Researcher: The target is a TonB family protein from Sphingomonadaceae, possibly a single domain of it.

Target sequence: MVRVTFSVEVNGRVSRCRVGRSSGIPELDTLTCNLIEQRFRFRPSTDPVGRAIADEVEYEHEWTVNRR

Starting binder: SNSDYDEEDIAKMIRILLKVLEDHEDEIERVRENPGDEELFRAVFEKQVAQAEREMKEQGISDEYKALMAQMIDFYLKPPVNAAAARQ

Co-folded model of the target and the binder:
Amino acid sequence: MVRVTFSVEVNGRVSRCRVGRSSGIPELDTLTCNLIEQRFRFRPSTDPVGRAIADEVEYEHEWTVNRR
Amino acid sequence: SNSDYDEEDIAKMIRILLKVLEDHEDEIERVRENPGDEELFRAVFEKQVAQAEREMKEQGISDEYKALMAQMIDFYLKPPVNAAAARQ
Repeated sequence: MVRVTFSVEVNGRVSRCRVGRSSGIPELDTLTCNLIEQRFRFRPSTDPVGRAIADEVEYEHEWTVNRR
Repeated sequence: SNSDYDEEDIAKMIRILLKVLEDHEDEIERVRENPGDEELFRAVFEKQVAQAEREMKEQGISDEYKALMAQMIDFYLKPPVNAAAARQ
């Protein structure tokens, strides 16, 4: 389980992904952020007058490695 | 042991993943353009997994990591964007 925080920009793309809680495998943490920044697209948040604004999102992802 | 994984193997897997994704860029775009086509998704996914597994075997990466590699490919092909509810 890795927990990350990232910004959803006004164009719906993701930036500034950072790890809040490590999976215990640093390379997976880095991959998670890289994939999110490359692949995630969001509907932008809006303020009360309808202008797009940047917002921060917390996201948890589970990578499953075989266990014995 | 819960610590059977090797950080070097994970790094190799990520290099393999990036190569597989690059080699299949056109097919990935087709899946993205056809979100309801489960047969296309499955064909592309299985093709990429097969390539990744061949390269993992060539580099001596333990079979225990096959499920993780498949998860990485799945994540890239079909990210959980429906979990991205609108935020304030």

Modeller: All structures and binding outcomes here are computed, not measured.

Researcher: What do L68A and P80Y do to the starting binder?

Modeller: Predicted binding is reduced. L68, in the binder's third helix, rests against target W63, and P80, in its tail, against target F40. The mutant cannot be placed reliably, so lost hydrophobic contact is only a possible cause. The starting design stays.

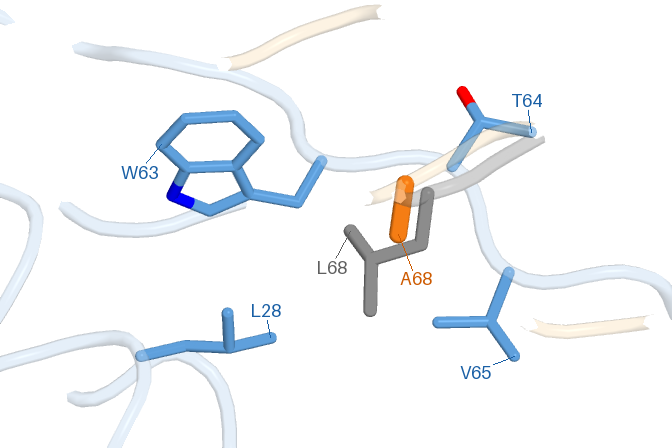
L68A overlaid on the earlier pose near target W63 and V65, with the old side chain gray, the new one orange and target residues blue. The close-ups each come from a single predicted structure, whose polar contacts are dashed; the description keeps to bonds found in a majority of the models.

Researcher: What about N2L with R32I?

Modeller: This mutant ranks higher and becomes the best design so far. Near the binder's N-terminus, N2 has no lasting contact, whereas leucine reaches target S23 and L28. In the first helix, isoleucine replaces a positive charge beside target R39 with nonpolar contact. Added burial and relieved repulsion could both contribute.

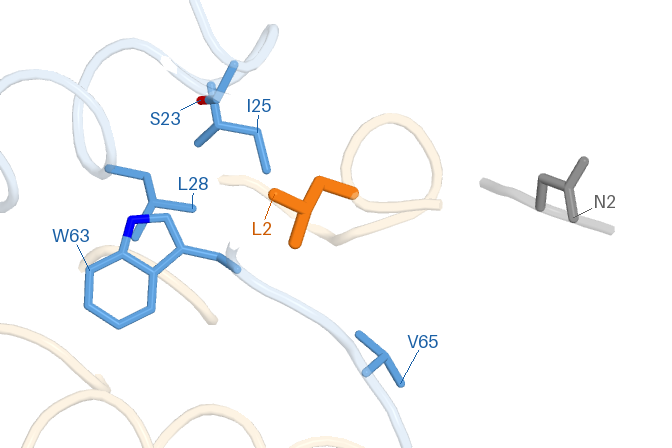
N2L near target S23 and L28, with the old binder overlaid on the new pose.

Researcher: With those kept, how do L68F and Q88M fare?

Modeller: They are predicted to bind worse and are dropped. Phenylalanine keeps target W63 and adds L28 and V65, while the binder's last residue loses a faint contact with target S45. Touching more residues need not mean fitting better.

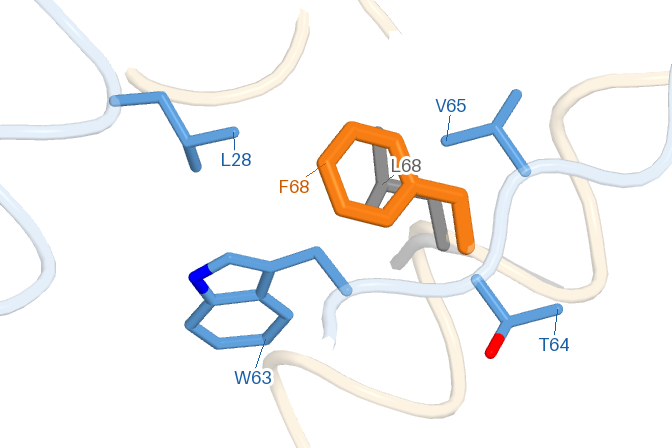
L68F beside target L28, W63 and V65.

Researcher: And F75V with Y76R, in the third helix?

Modeller: Predicted affinity decreases sharply, with no dependable pose. F75 normally sits among target L35, I36, F40, H61 and W63, while Y76 lies against target R39 and makes a backbone hydrogen bond to it. Valine may underfill the hydrophobic site, and arginine may repel R39.

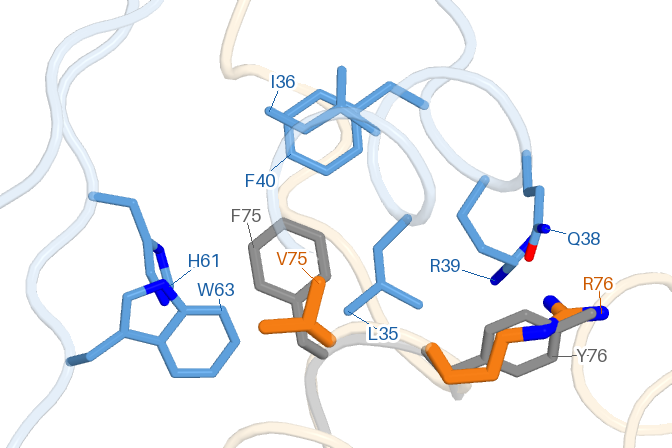
F75V and Y76R near target L35, R39, F40 and W63.

Researcher: What happens with L68Y and Y76L?

Modeller: The pair ranks far lower. The original residues lean on target W63 and R39, respectively, but the mutant's placement is too uncertain to say what replaces those contacts.

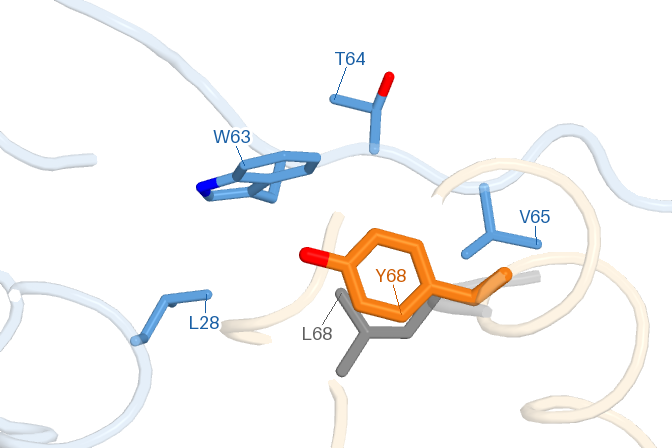
L68Y near target L28, W63 and V65.

Researcher: How about E7R and A83G?

Modeller: Predicted binding is improved, giving a new best design so far. In the first helix, E7 faces the like charge of target E27; arginine forms a salt bridge there and touches target P26. In the tail, glycine turns a glancing contact into backbone hydrogen bonds with target R41 and R43. Binder A84 and A86 also bond to R43's backbone, and A86 meets target V8. Charge pairing and glycine's flexibility may both help.

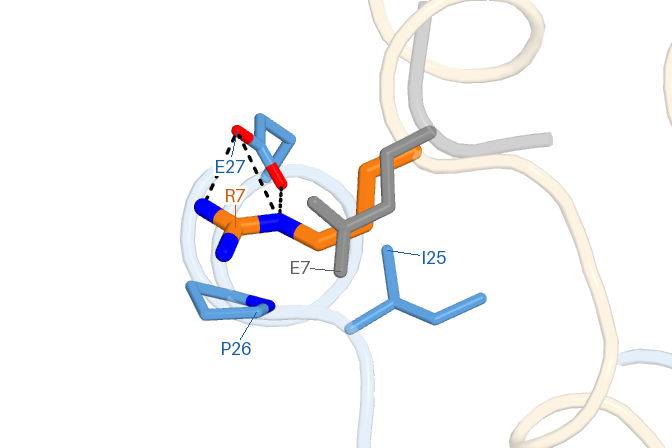
E7R beside target I25, P26 and E27.

Researcher: From there, what do G83D and A85W do?

Modeller: They are predicted to be deleterious. Tryptophan makes fuller contact with target R43 than alanine does, but aspartate only grazes target R41, and the backbone bonds from binder positions 83, 84 and 86 disappear. Side-chain contact apparently cannot replace that pairing, and G83 and A85 stay.

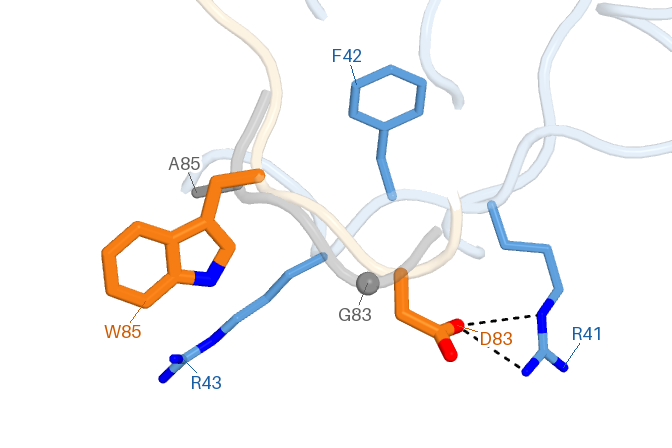
G83D and A85W beside target R41, F42 and R43.

Researcher: What about E64H with L68I, both in the third helix?

Modeller: This mutant ranks lower. Binder E64 rests on target V65, whereas histidine merely brushes V65 and N66. Isoleucine still meets target W63. The looser contact at 64 or isoleucine's different branching could be responsible.

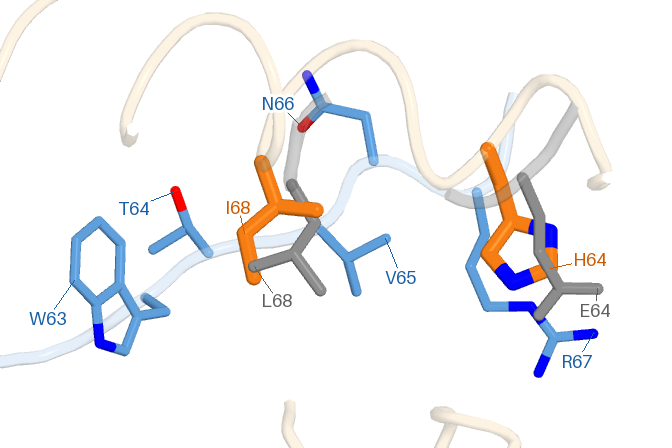
E64H and L68I near target W63, V65 and N66.

Researcher: And Y76F with L77Q?

Modeller: Predicted binding is greatly reduced. Phenylalanine keeps the contacts with target R39 and adds L35, and position 77 still only skims R39. However, the binder shifts: its R15 takes over from R7 in pairing with target E27, and its L17 leaves target L31. The local contacts don't explain that shift.

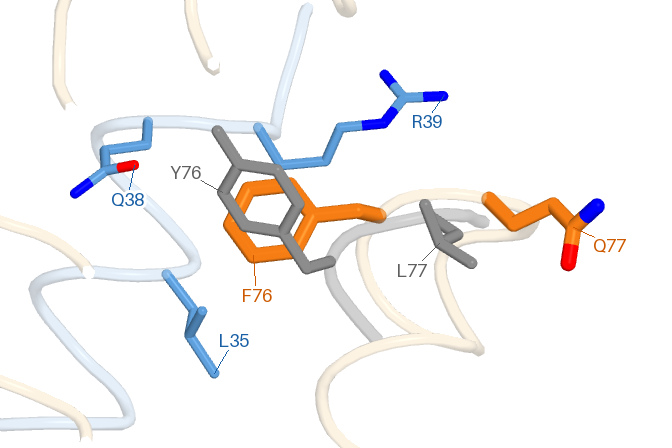
Y76F and L77Q near target L35, Q38 and R39.

Researcher: What does Q48A do alone?

Modeller: Predicted affinity increases, and this becomes the best design so far. Neither residue has a lasting target contact from this spot in the second helix, although binder Y76 now meets target L35. Alanine favors helices, so the effect may be indirect.

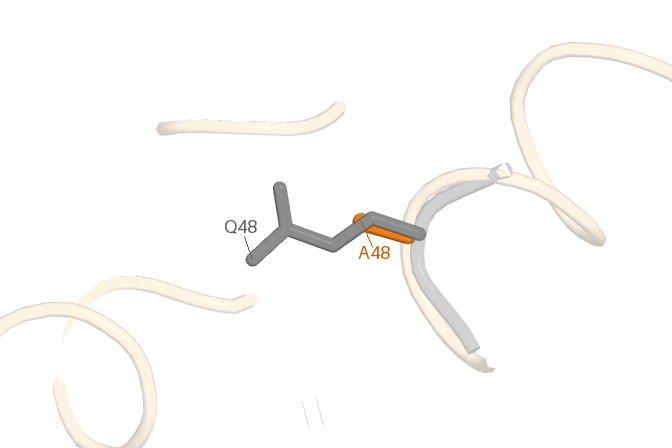
Q48A, with no target residue close enough to draw.

Researcher: With that included, how do R7A and A86V fare?

Modeller: They are predicted to bind much worse. Alanine at 7 gives up the salt bridge to target E27 and the contact with P26. Valine at 86 leaves target V8 and only grazes V57. Losing the charge pair is a plausible cause, though the tail changes too.

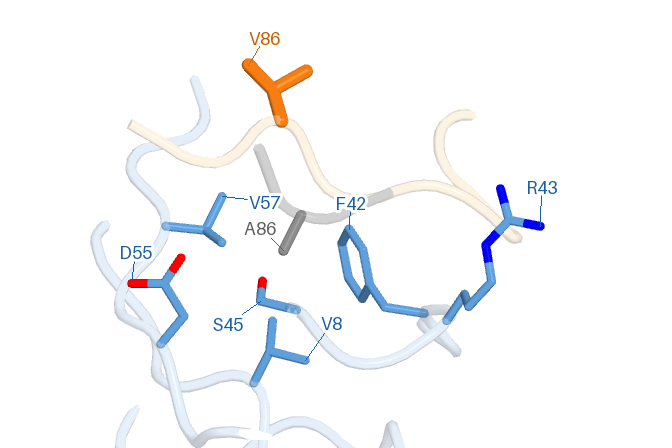
A86V near target V8 and V57.

Researcher: What about S1W and L68M?

Modeller: The mutant ranks far lower. Like serine, tryptophan at the N-terminus finds no stable partner. Methionine extends from target W63 to L28 and V65, and the binder gains hydrogen bonds elsewhere, so the contacts don't account for the drop.

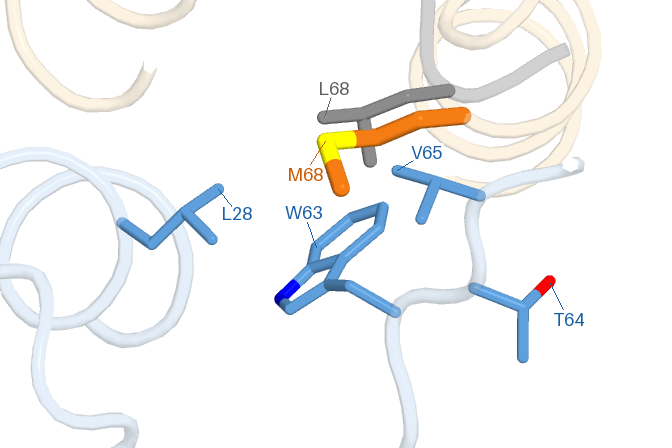
L68M beside target L28, W63 and V65.

Researcher: And I14W with A85K?

Modeller: They are predicted to be strongly deleterious. I14, in the first helix, sits against target E27 and L31; tryptophan keeps L31 but reaches toward N34, L35 and Q38. Lysine in the tail lies closer against target R43, a like charge. Binder L17 loses target L31 and Y76 loses L35, suggesting that the bulky ring displaces its neighbors.

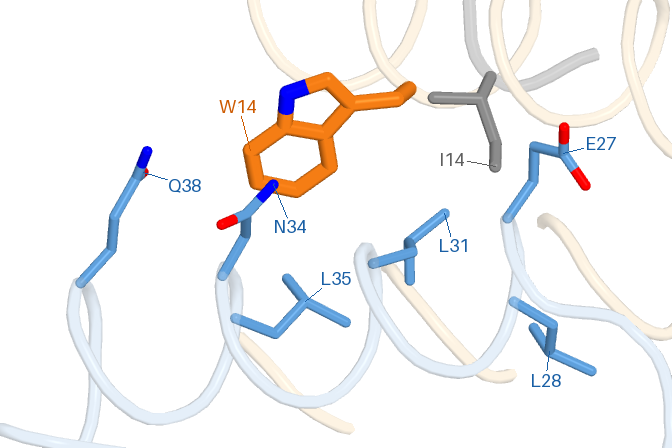
I14W near target L31, N34, L35 and Q38.

Researcher: How do Y5L and A67S compare?

Modeller: Predicted affinity increases, making this the best design so far. In the N-terminal loop, Y5 no longer has a consistent contact, whereas leucine settles against target I25 and V65. Binder D4 also gains a salt bridge to target R67. Serine, in the third helix, only brushes target T64, as alanine does, plus N66. A better-seated loop is a plausible, though unisolated, explanation.

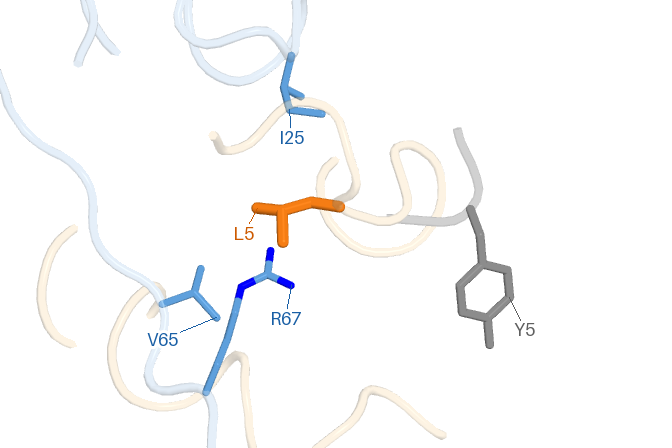
Y5L near target I25, V65 and R67, with the old binder overlaid on the new pose.

Researcher: On that design, what does F75Y do?

Modeller: Predicted binding is sharply reduced. The ring keeps target L35, F40, H61 and W63 but loses I36, and binder V81, G83 and A84 lose their backbone bonds to target R41 and R43. Only a hydroxyl is added, so this largely nonpolar site seems to tolerate extra bulk or polarity poorly.

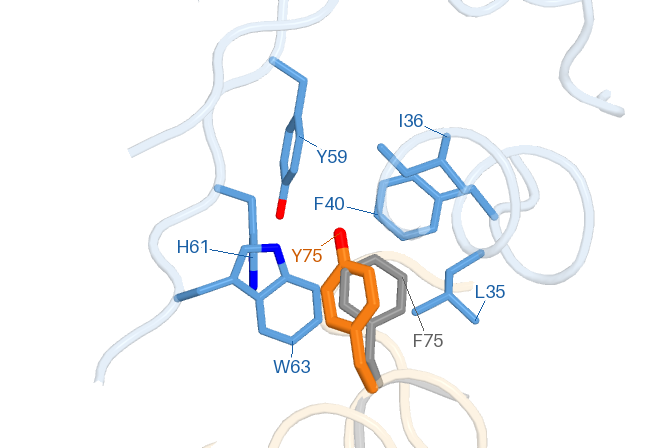
F75Y among target L35, I36, F40, H61 and W63.

Researcher: What about S1N and D4H?

Modeller: Predicted binding is essentially unchanged, and neither substitution is kept. Position 1 trades a faint contact with target R67 for faint ones with S23 and G24. Histidine loses the salt bridge to R67, and binder L2 slips off target W63. Those contacts appear dispensable or compensated here.

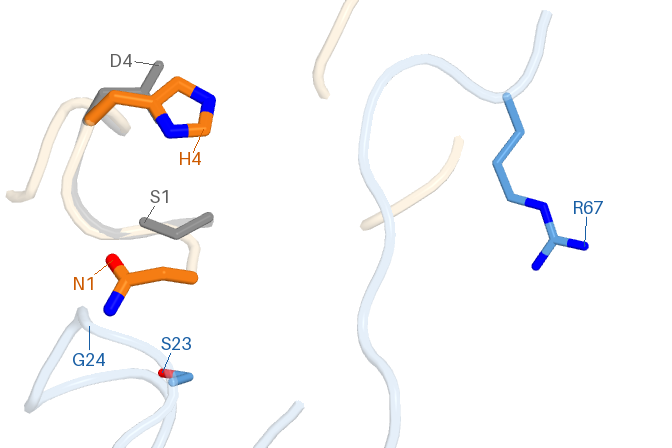
S1N and D4H near target S23, G24 and R67.

Researcher: And L2A with I32L?

Modeller: This mutant is predicted to bind far worse. Alanine loses leucine's contact with target W63, while position 32 still meets target R39. Binder D4's salt bridge and V81's backbone bond to target R41 also go. Leucine at 2 may help seat the loop, but I32L could share the cost.

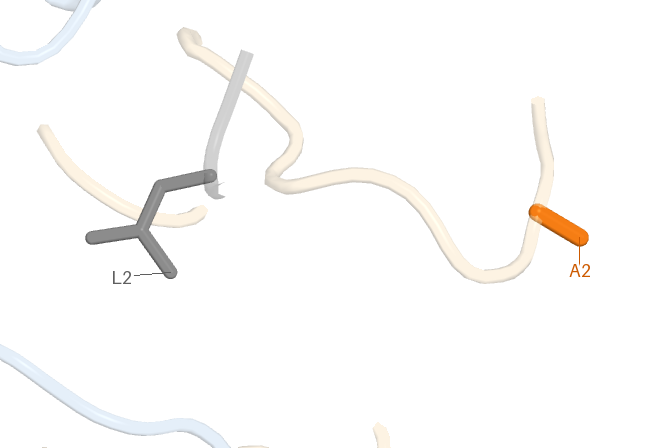
L2A, with the old binder overlaid on the new pose and no target residue near enough to draw.

Researcher: What happens with L2N and D4N?

Modeller: The pair ranks lower. The asparagines give up target W63 and R67, respectively, and binder V81 again loses its bond to target R41. Since the D4H mutant loses the same salt bridge without penalty, removing leucine is the likelier cause, although that mutant also shows that contact with W63 cannot be the whole story.

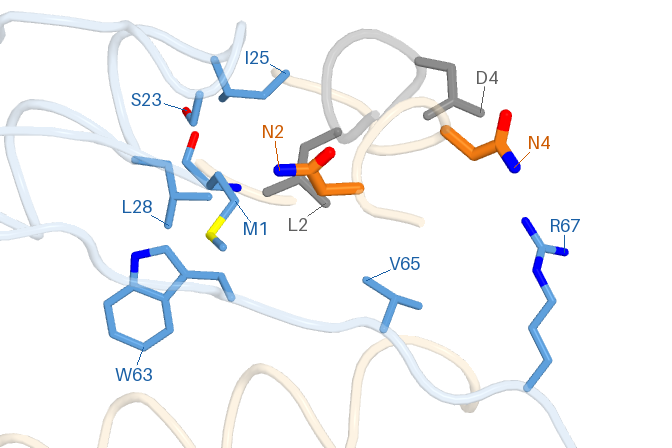
L2N and D4N near target L28, W63, V65 and R67.

Researcher: Which design is best overall?

Modeller: The one carrying N2L, Y5L, E7R, R32I, Q48A, A67S and A83G. It ranks far higher than the start, and its interface is predicted with confidence.

Final binder: SLSDLDREDIAKMIRILLKVLEDHEDEIERVIENPGDEELFRAVFEKAVAQAEREMKEQGISDEYKSLMAQMIDFYLKPPVNGAAARQ

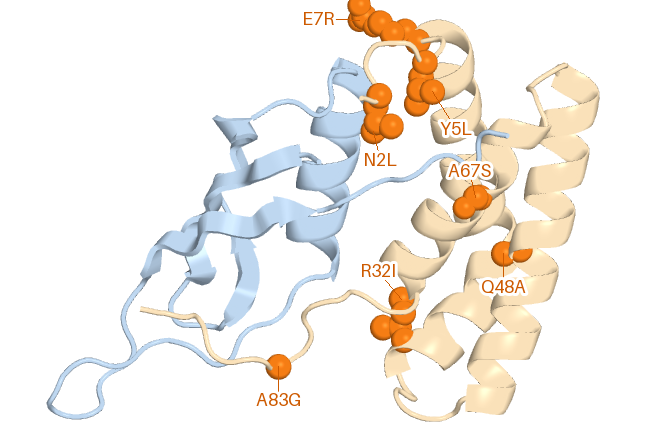
The final complex, with the target pale blue, the binder pale orange and side chains that differ from the start as orange spheres.

Researcher: So what does this target want from a binder?

Modeller: The predictions favor a closely fitted hydrophobic core: binder F75 among target L35, I36, F40, H61 and W63, with L68 and M72 against W63, and I14 and L17 against L31. Binder Q71 adds hydrogen bonds to target T64. Around that, they favor leucines at binder positions 2 and 5, arginine at 7 opposite target E27, and uncharged I32 and Y76 beside target R39. The tail does best with glycine at 83 and its backbone paired with target R41 and R43. Away from the interface, alanine is preferred to glutamine at 48.

They argue against like charges facing target E27 or R39, a hydroxyl on the ring at 75, and a bulky residue at 14. Every mutant replacing L68 or Y76 also ranks lower. Most substitutions come in pairs, however, so only the preferences for F75 and A48 rest on single changes.